Client: How can a nanobody grip a mostly helical surface where greasy side chains lie among charged ones? My target is an alphaproteobacterial protein, the T6SS transcription factor RovC-like DNA binding domain-containing protein.

Target sequence: MADQIAEDFADVPPKNDFVTDYDRQHLKLYARLLDAEADGAPLAEIVKVLFGIDAENEPERAQRLHAGHLGRARWMTENGYRSLIAG

Starting nanobody: EVQLVESGGGVVQPGRSLRLSCAASGFTFSKYAMHWVRQAPGKGLEWIGNIMSDGKTKYNPSLKSLVTISRDDSTNTLYLQMNSLRAEDTAIYYCARIGLGYDDSSDSWKFKISWGKGTLVTVSS

Modelled complex:
């Protein structure tokens, strides 16, 4: 039961040096992106499942969505530790 | 399941150097950023630094001149080189992988930290 498409996403997440409200609302999406990338899933499957985008019909948007959100998900694991450790 | 095992701790004299290791398994090590964290007796956790999957590093500014983090993706091993050790560097040192996961107790998605059991470093004359 399952794999729901993300409900409300921007094409590119905010790129602040801190965890934003957008990030807090999309932790599930980020977690699924990181898991899919670690499993080696192809981009077309990832964007179809997570964003509801057909990479053949919207190849530039699919790449932008994927790269932007995956980059932000990685940023979260690299930089978000301060809110967990400092507190 | 993610497993992290730190080693290399022990008693060292002030001014000496020490290299800690962290053996990783249960995940694709080369695709994840890895972190070092420490906890001195009676104190909270202190972030030391991290190393990204591409080898770039970031350090806690207060420790930047004393530590170097490296990784060997062929052996799934994370390293922490510490130099010019001081008594205040006495702590349990942990390696960590920071991810995102669902937390049943809060029914929400949160940061999920996988920790090793730690290795004790005691700096004493």
């Amino acid at each position: 039961m399952a794999d729901q498409i993300a409900e409300d996403f921007a094409d590119v997440p905010p790129k602040n040096d801190f965890v934003t409200d957008y990030d807090r609302q999309h932790l599930k999406l980020y977690a699924r992106l990181l898991d899919a990338e670690a499993d080696g899933a192809p981009l077309a499957e990832i964007v179809k499942v997570l964003f509801g985008i057909d990479a053949e019909n919207e190849p530039e948007r699919a790449q932008r969505l994927h790269a932007g959100h995956l980059g932000r998900a990685r940023w979260m694991t690299e930089n978000g530790y301060r809110s967990l450790i400092a507190g | 399941e993610v497993q992290l095992v730190e080693s290399g701790g022990g008693v060292v004299q002030p001014g000496r150097s020490l290299r800690l290791s962290c053996a990783a398994s249960g995940f694709t090590f080369s695709k994840y950023a890895m972190h070092w964290v420490r906890q001195a007796p009676g104190k909270g956790l202190e972030w030391i630094g991290n190393i990204m999957s591409d080898g770039k590093t970031k350090y806690n500014p207060s420790l930047k001149s004393l530590v170097t983090i490296s990784r060997d993706d062929s052996t799934n091993t994370l390293y922490l080189q510490m130099n010019s050790l001081r008594a205040e560097d006495t702590a349990i040192y942990y390696c960590a992988r920071i991810g995102l996961g669902y937390d049943d107790s809060s029914d929400s998605w949160k940061f999920k930290i996988s920790w090793g059991k730690g290795t004790l470093v005691t700096v004493s004359s």

Consultant: It has to cover nonpolar surface without stranding polar groups away from water. Every structure and binding outcome here comes from computer prediction, and none from experiment. Numbering is sequential along each chain, with no antibody scheme. Each step mutates the nanobody and is compared with the reference, the best design so far.

Client: What does phenylalanine in place of Leu100, in CDR3, do?

Consultant: Predicted binding is stronger, and this becomes the reference. Leucine lies against the target's Leu27, Tyr30 and Ala31. Phenylalanine keeps those and also reaches Leu34, Met76 and Thr77, so its ring probably fills this largely nonpolar patch better.

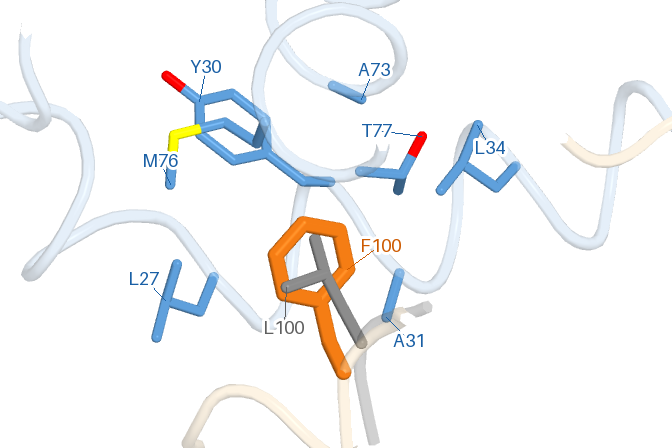
Phenylalanine (orange) in place of Leu100 (gray), with target residues including Tyr30, Leu34 and Met76 in blue. Dashes in these pictures mark polar contacts in a single prediction; the description keeps to bonds found in a majority of the models.

Client: And isoleucine in place of Trp109, in the same loop?

Consultant: It scores far below the reference. Tryptophan covers the target's Lys28 and Ala31, whereas the variant has no reliable placement. A small branched side chain apparently cannot stand in for the broad ring.

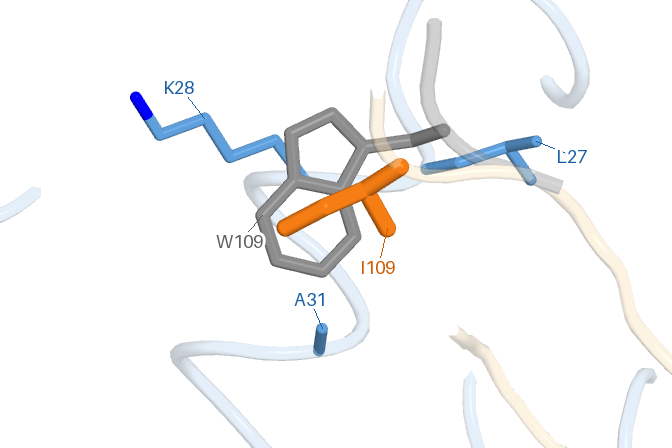
Isoleucine in place of Trp109, with target Leu27, Lys28 and Ala31.

Client: What about glutamine in place of Ile98, also in CDR3?

Consultant: Predicted binding is weaker. Isoleucine rests against target Tyr81, while glutamine hydrogen-bonds to that residue's backbone and touches target Gly80. Binder Phe111 gains target Leu27, but these additions seem not to repay the lost nonpolar packing.

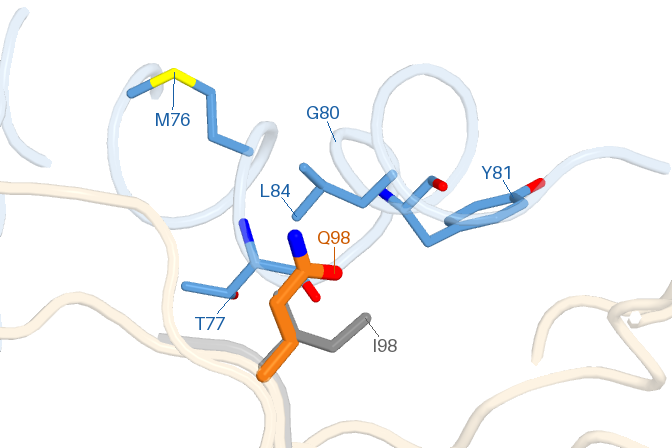
Glutamine in place of Ile98, near target Gly80 and Tyr81.

Client: In CDR1, how does asparagine in place of Thr28 fare?

Consultant: It scores about level with the reference, so threonine stays. Threonine only grazes target Ala38; asparagine sits against it and hydrogen-bonds to its backbone. That bond may merely replace one with water.

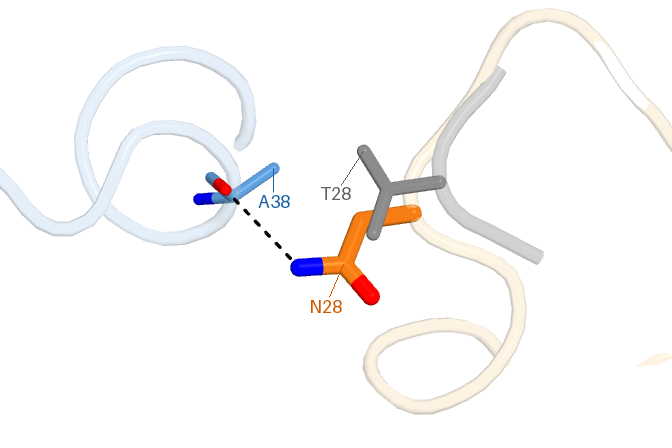
Asparagine in place of Thr28, beside target Ala38.

Client: Suppose we combine histidine in place of Asn50, in CDR2, with aspartate in place of Trp109?

Consultant: Predicted binding is far weaker. The reference has Asn50 hydrogen-bonded to the backbone of target Glu78, and Trp109 over target Lys28 and Ala31; the variant yields no trustworthy complex. Losing tryptophan could suffice, given the isoleucine result, but this step cannot separate the mutations.

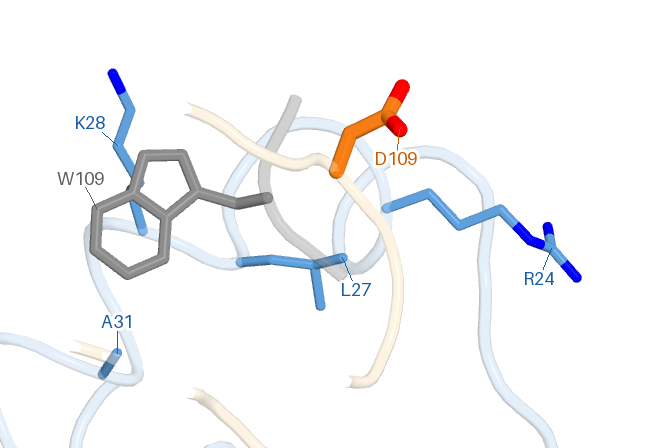
Aspartate in place of Trp109, with target Leu27, Lys28 and Ala31.

Client: And histidine in place of Met52, in CDR2, with glutamine in place of Trp109?

Consultant: That pair scores far below the reference. Methionine lies along target Glu78, but the variant's position is too uncertain to show what replaces that contact. The missing tryptophan is again a suspect, with histidine's share unknown.

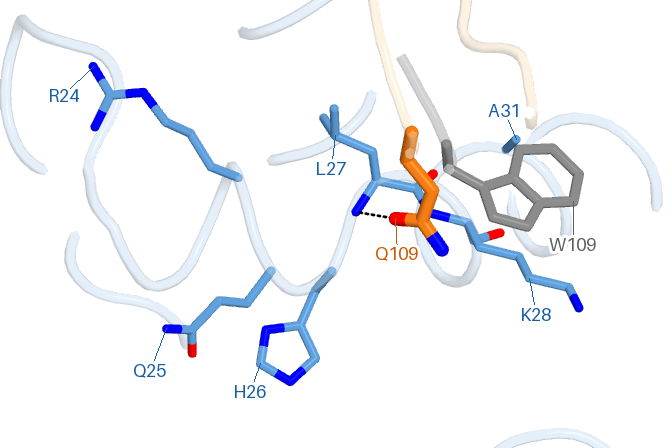
Glutamine in place of Trp109, with target Leu27, Lys28 and Ala31.

Client: What happens with alanine in place of both Tyr32, in CDR1, and Lys110, in CDR3?

Consultant: Predicted binding weakens. Tyrosine brushes the target's Leu34, Asp35 and Ala38, and alanine holds no lasting contact there. Position 110 skims target Leu27 either way, and binder Lys31 gains a hydrogen bond to the backbone of target Glu37. Tyrosine's light contacts may matter, though either mutation could be responsible.

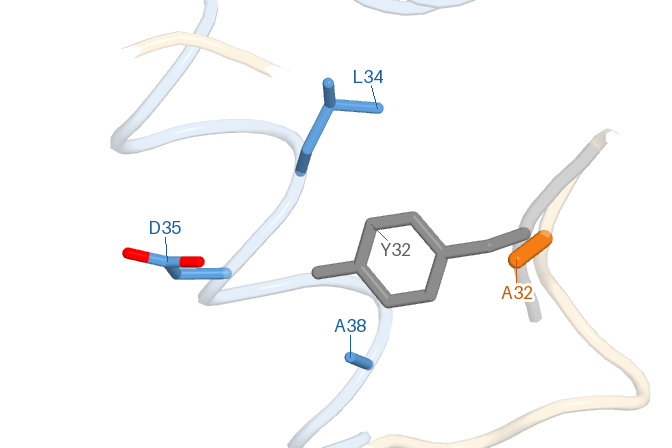
Alanine in place of Tyr32, with target Leu34, Asp35 and Ala38.

Client: How about histidine in place of Phe100?

Consultant: It scores far below the reference. Phenylalanine's spread from target Leu27 across to Thr77 gives way to no dependable binding arrangement. Histidine is aromatic too, but probably too polar or too small for this patch.

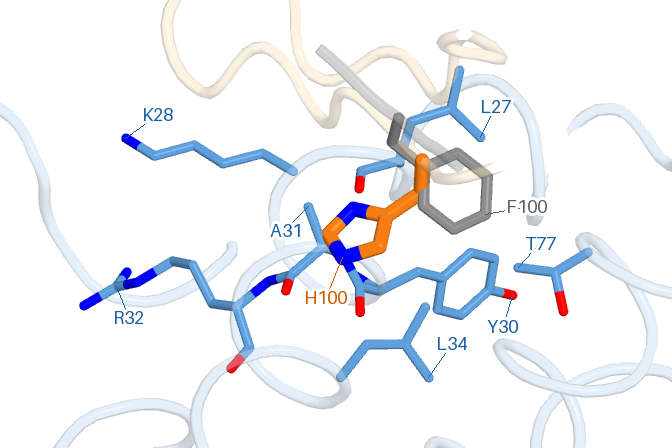
Histidine in place of Phe100, overlaid on the reference pose, with target Tyr30, Ala31 and Leu34.

Client: And serine in place of Phe100?

Consultant: Predicted binding is much weaker, with no convincing fit. A short hydroxyl side chain would presumably leave bare the surface that phenylalanine covers.

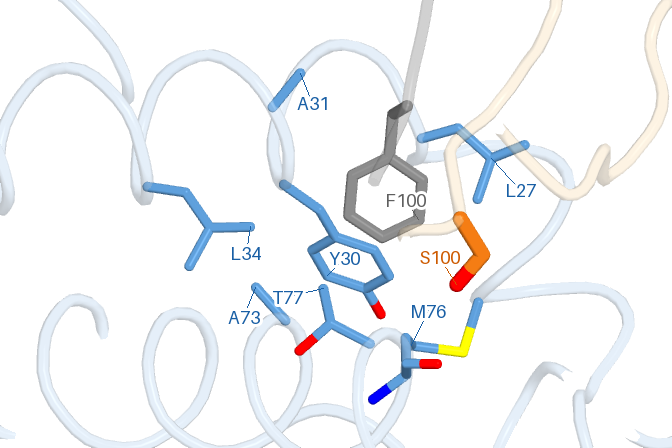
Serine in place of Phe100, overlaid on the reference pose, with target Tyr30, Leu34 and Met76.

Client: What comes of tyrosine in place of both Met52 and Trp109?

Consultant: The variant scores below the reference. Tyr52 still meets target Glu78, while Tyr109 keeps target Lys28 and trades Ala31 for Leu27. Binder Lys58 loses its hydrogen bond to target Asn79. The drop is milder than in the earlier steps at 109, suggesting that a ring partly substitutes, though the mutation at 52 clouds the comparison.

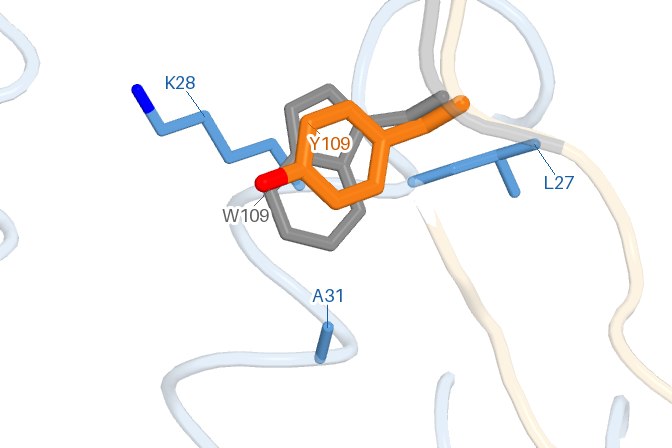
Tyrosine in place of Trp109, with target Leu27, Lys28 and Ala31.

Client: Does tyrosine in place of His35, in CDR1, change anything?

Consultant: Predicted binding is essentially unchanged, and histidine stays. Histidine hydrogen-bonds to the backbone of target Thr77 and leans on Glu78 and Tyr81. Tyrosine bonds along the target backbone from Thr77 to Gly80 and meets Tyr81 and Leu84, while binder Trp47 gains target Ile85. The contacts don't explain why this brings no advantage.

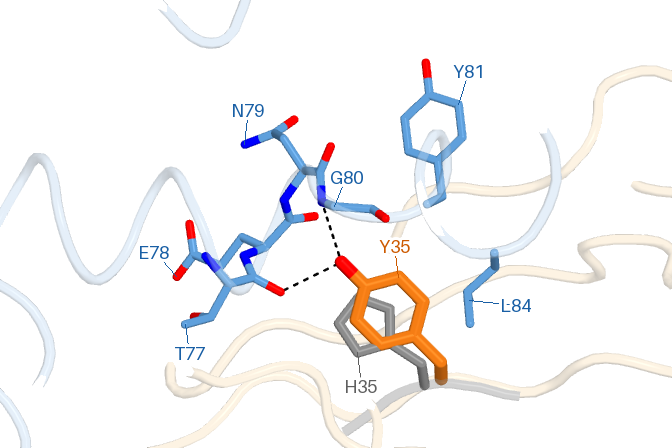
Tyrosine in place of His35, with target Thr77 through Tyr81 and Leu84.

Client: What about lysine in place of Met52, with threonine in place of Gly99 in CDR3?

Consultant: This scores far above the reference, and both mutations carry forward. Lysine keeps methionine's packing against target Glu78 and adds a salt bridge to it. Position 99 only grazes target Thr77 before and after, and binder Val37 now reaches target Ile85. Charge pairing is a plausible cause, but threonine might also stiffen the loop, and neither mutation appears alone.

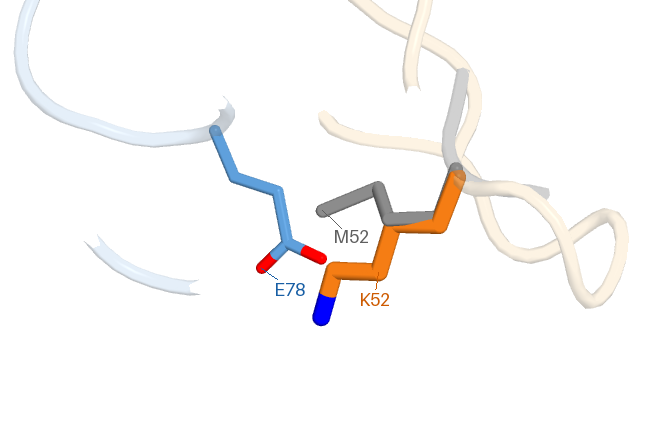
Lysine in place of Met52, beside target Glu78.

Client: And valine in place of Lys31, in CDR1, with leucine in place of Ile113, in CDR3?

Consultant: Predicted binding is stronger, making this the reference. Valine retains the contact with target Ala38, while leucine eases away from target Leu84. Elsewhere, the binder's Ala33, Ile98 and Phe111 gain the target's Glu78, Gly80 and Ser83, respectively. The interface may settle more snugly, though neither mutation can take the credit alone.

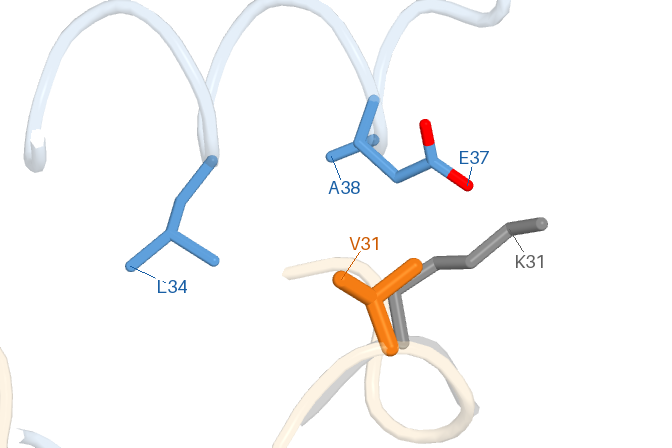
Valine in place of Lys31, with target Leu34, Glu37 and Ala38.

Client: How does lysine in place of Tyr32 fare with glycine in place of Phe100?

Consultant: It scores far below the reference, and no credible complex emerges. Both original rings touch target Leu34, and glycine has no side chain to cover phenylalanine's wider patch. That fits the serine result, although lysine may contribute.

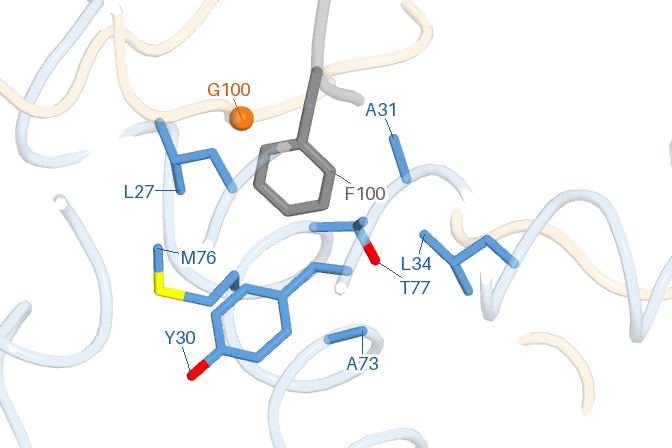
Glycine in place of Phe100, overlaid on the reference pose, with target Tyr30, Leu34 and Met76.

Client: What does tryptophan in place of His35 do?

Consultant: It weakens predicted binding. Tryptophan keeps histidine's contacts with target Thr77, Glu78 and Tyr81, but the binder's Ala33 and Val37 lose the target's Glu78 and Ile85, respectively. The bulkier ring may push its neighbours away, at a cost that outweighs parting binder Lys58 from the similarly charged target Arg82.

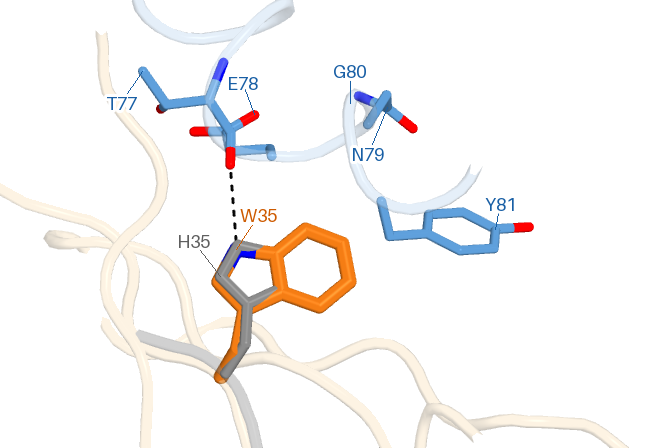
Tryptophan in place of His35, with target Thr77, Glu78 and Tyr81.

Client: And leucine in place of Phe100, with aspartate in place of Trp109?

Consultant: Predicted binding is far weaker. Both rings that share the target's Leu27 and Ala31 are gone, and the nanobody cannot be placed reliably. The starting design docks with leucine, so aspartate is the likelier main cause.

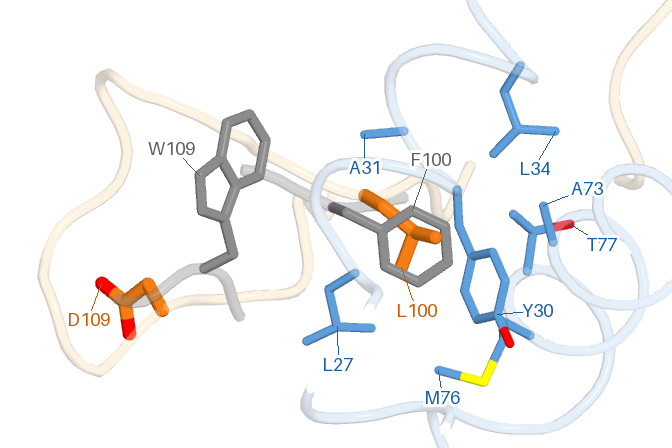
Leucine in place of Phe100 and aspartate in place of Trp109, with target Leu27, Ala31 and Met76.

Client: Which design ranks highest overall?

Consultant: The one carrying Val31, Lys52, Thr99, Phe100 and Leu113. It scores far above the start, and its interface is predicted with confidence.

Its sequence: EVQLVESGGGVVQPGRSLRLSCAASGFTFSVYAMHWVRQAPGKGLEWIGNIKSDGKTKYNPSLKSLVTISRDDSTNTLYLQMNSLRAEDTAIYYCARITFGYDDSSDSWKFKLSWGKGTLVTVSS

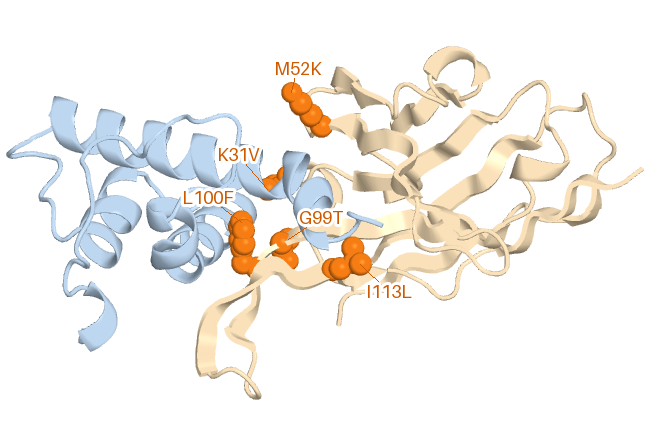
The whole final complex, with the target pale blue, the binder pale orange and side chains that differ from the start as orange spheres.

Client: So what does this target want from a binder?

Consultant: The predictions favor large nonpolar side chains in CDR3. Phenylalanine at 100 spans the target's patch around Tyr30, Leu34 and Met76, and tryptophan at 109 covers its Leu27, Lys28 and Ala31. The binder's Ile98 and Phe111, with framework Val37 and Trp47, extend that cover over the target's Tyr81, Leu84 and Ile85.

Polar groups suit the area around target Thr77 and Glu78, where binder His35 and Asn50 hydrogen-bond to the backbone. Lysine at 52, favored together with threonine at 99, supplies the glutamate's countercharge.

The predictions argue against small or polar side chains at 100, giving up tryptophan at 109, glutamine at 98 and tryptophan at 35. Extra hydrogen bonds alone bring no predicted gain here, so avoid trading nonpolar packing for them.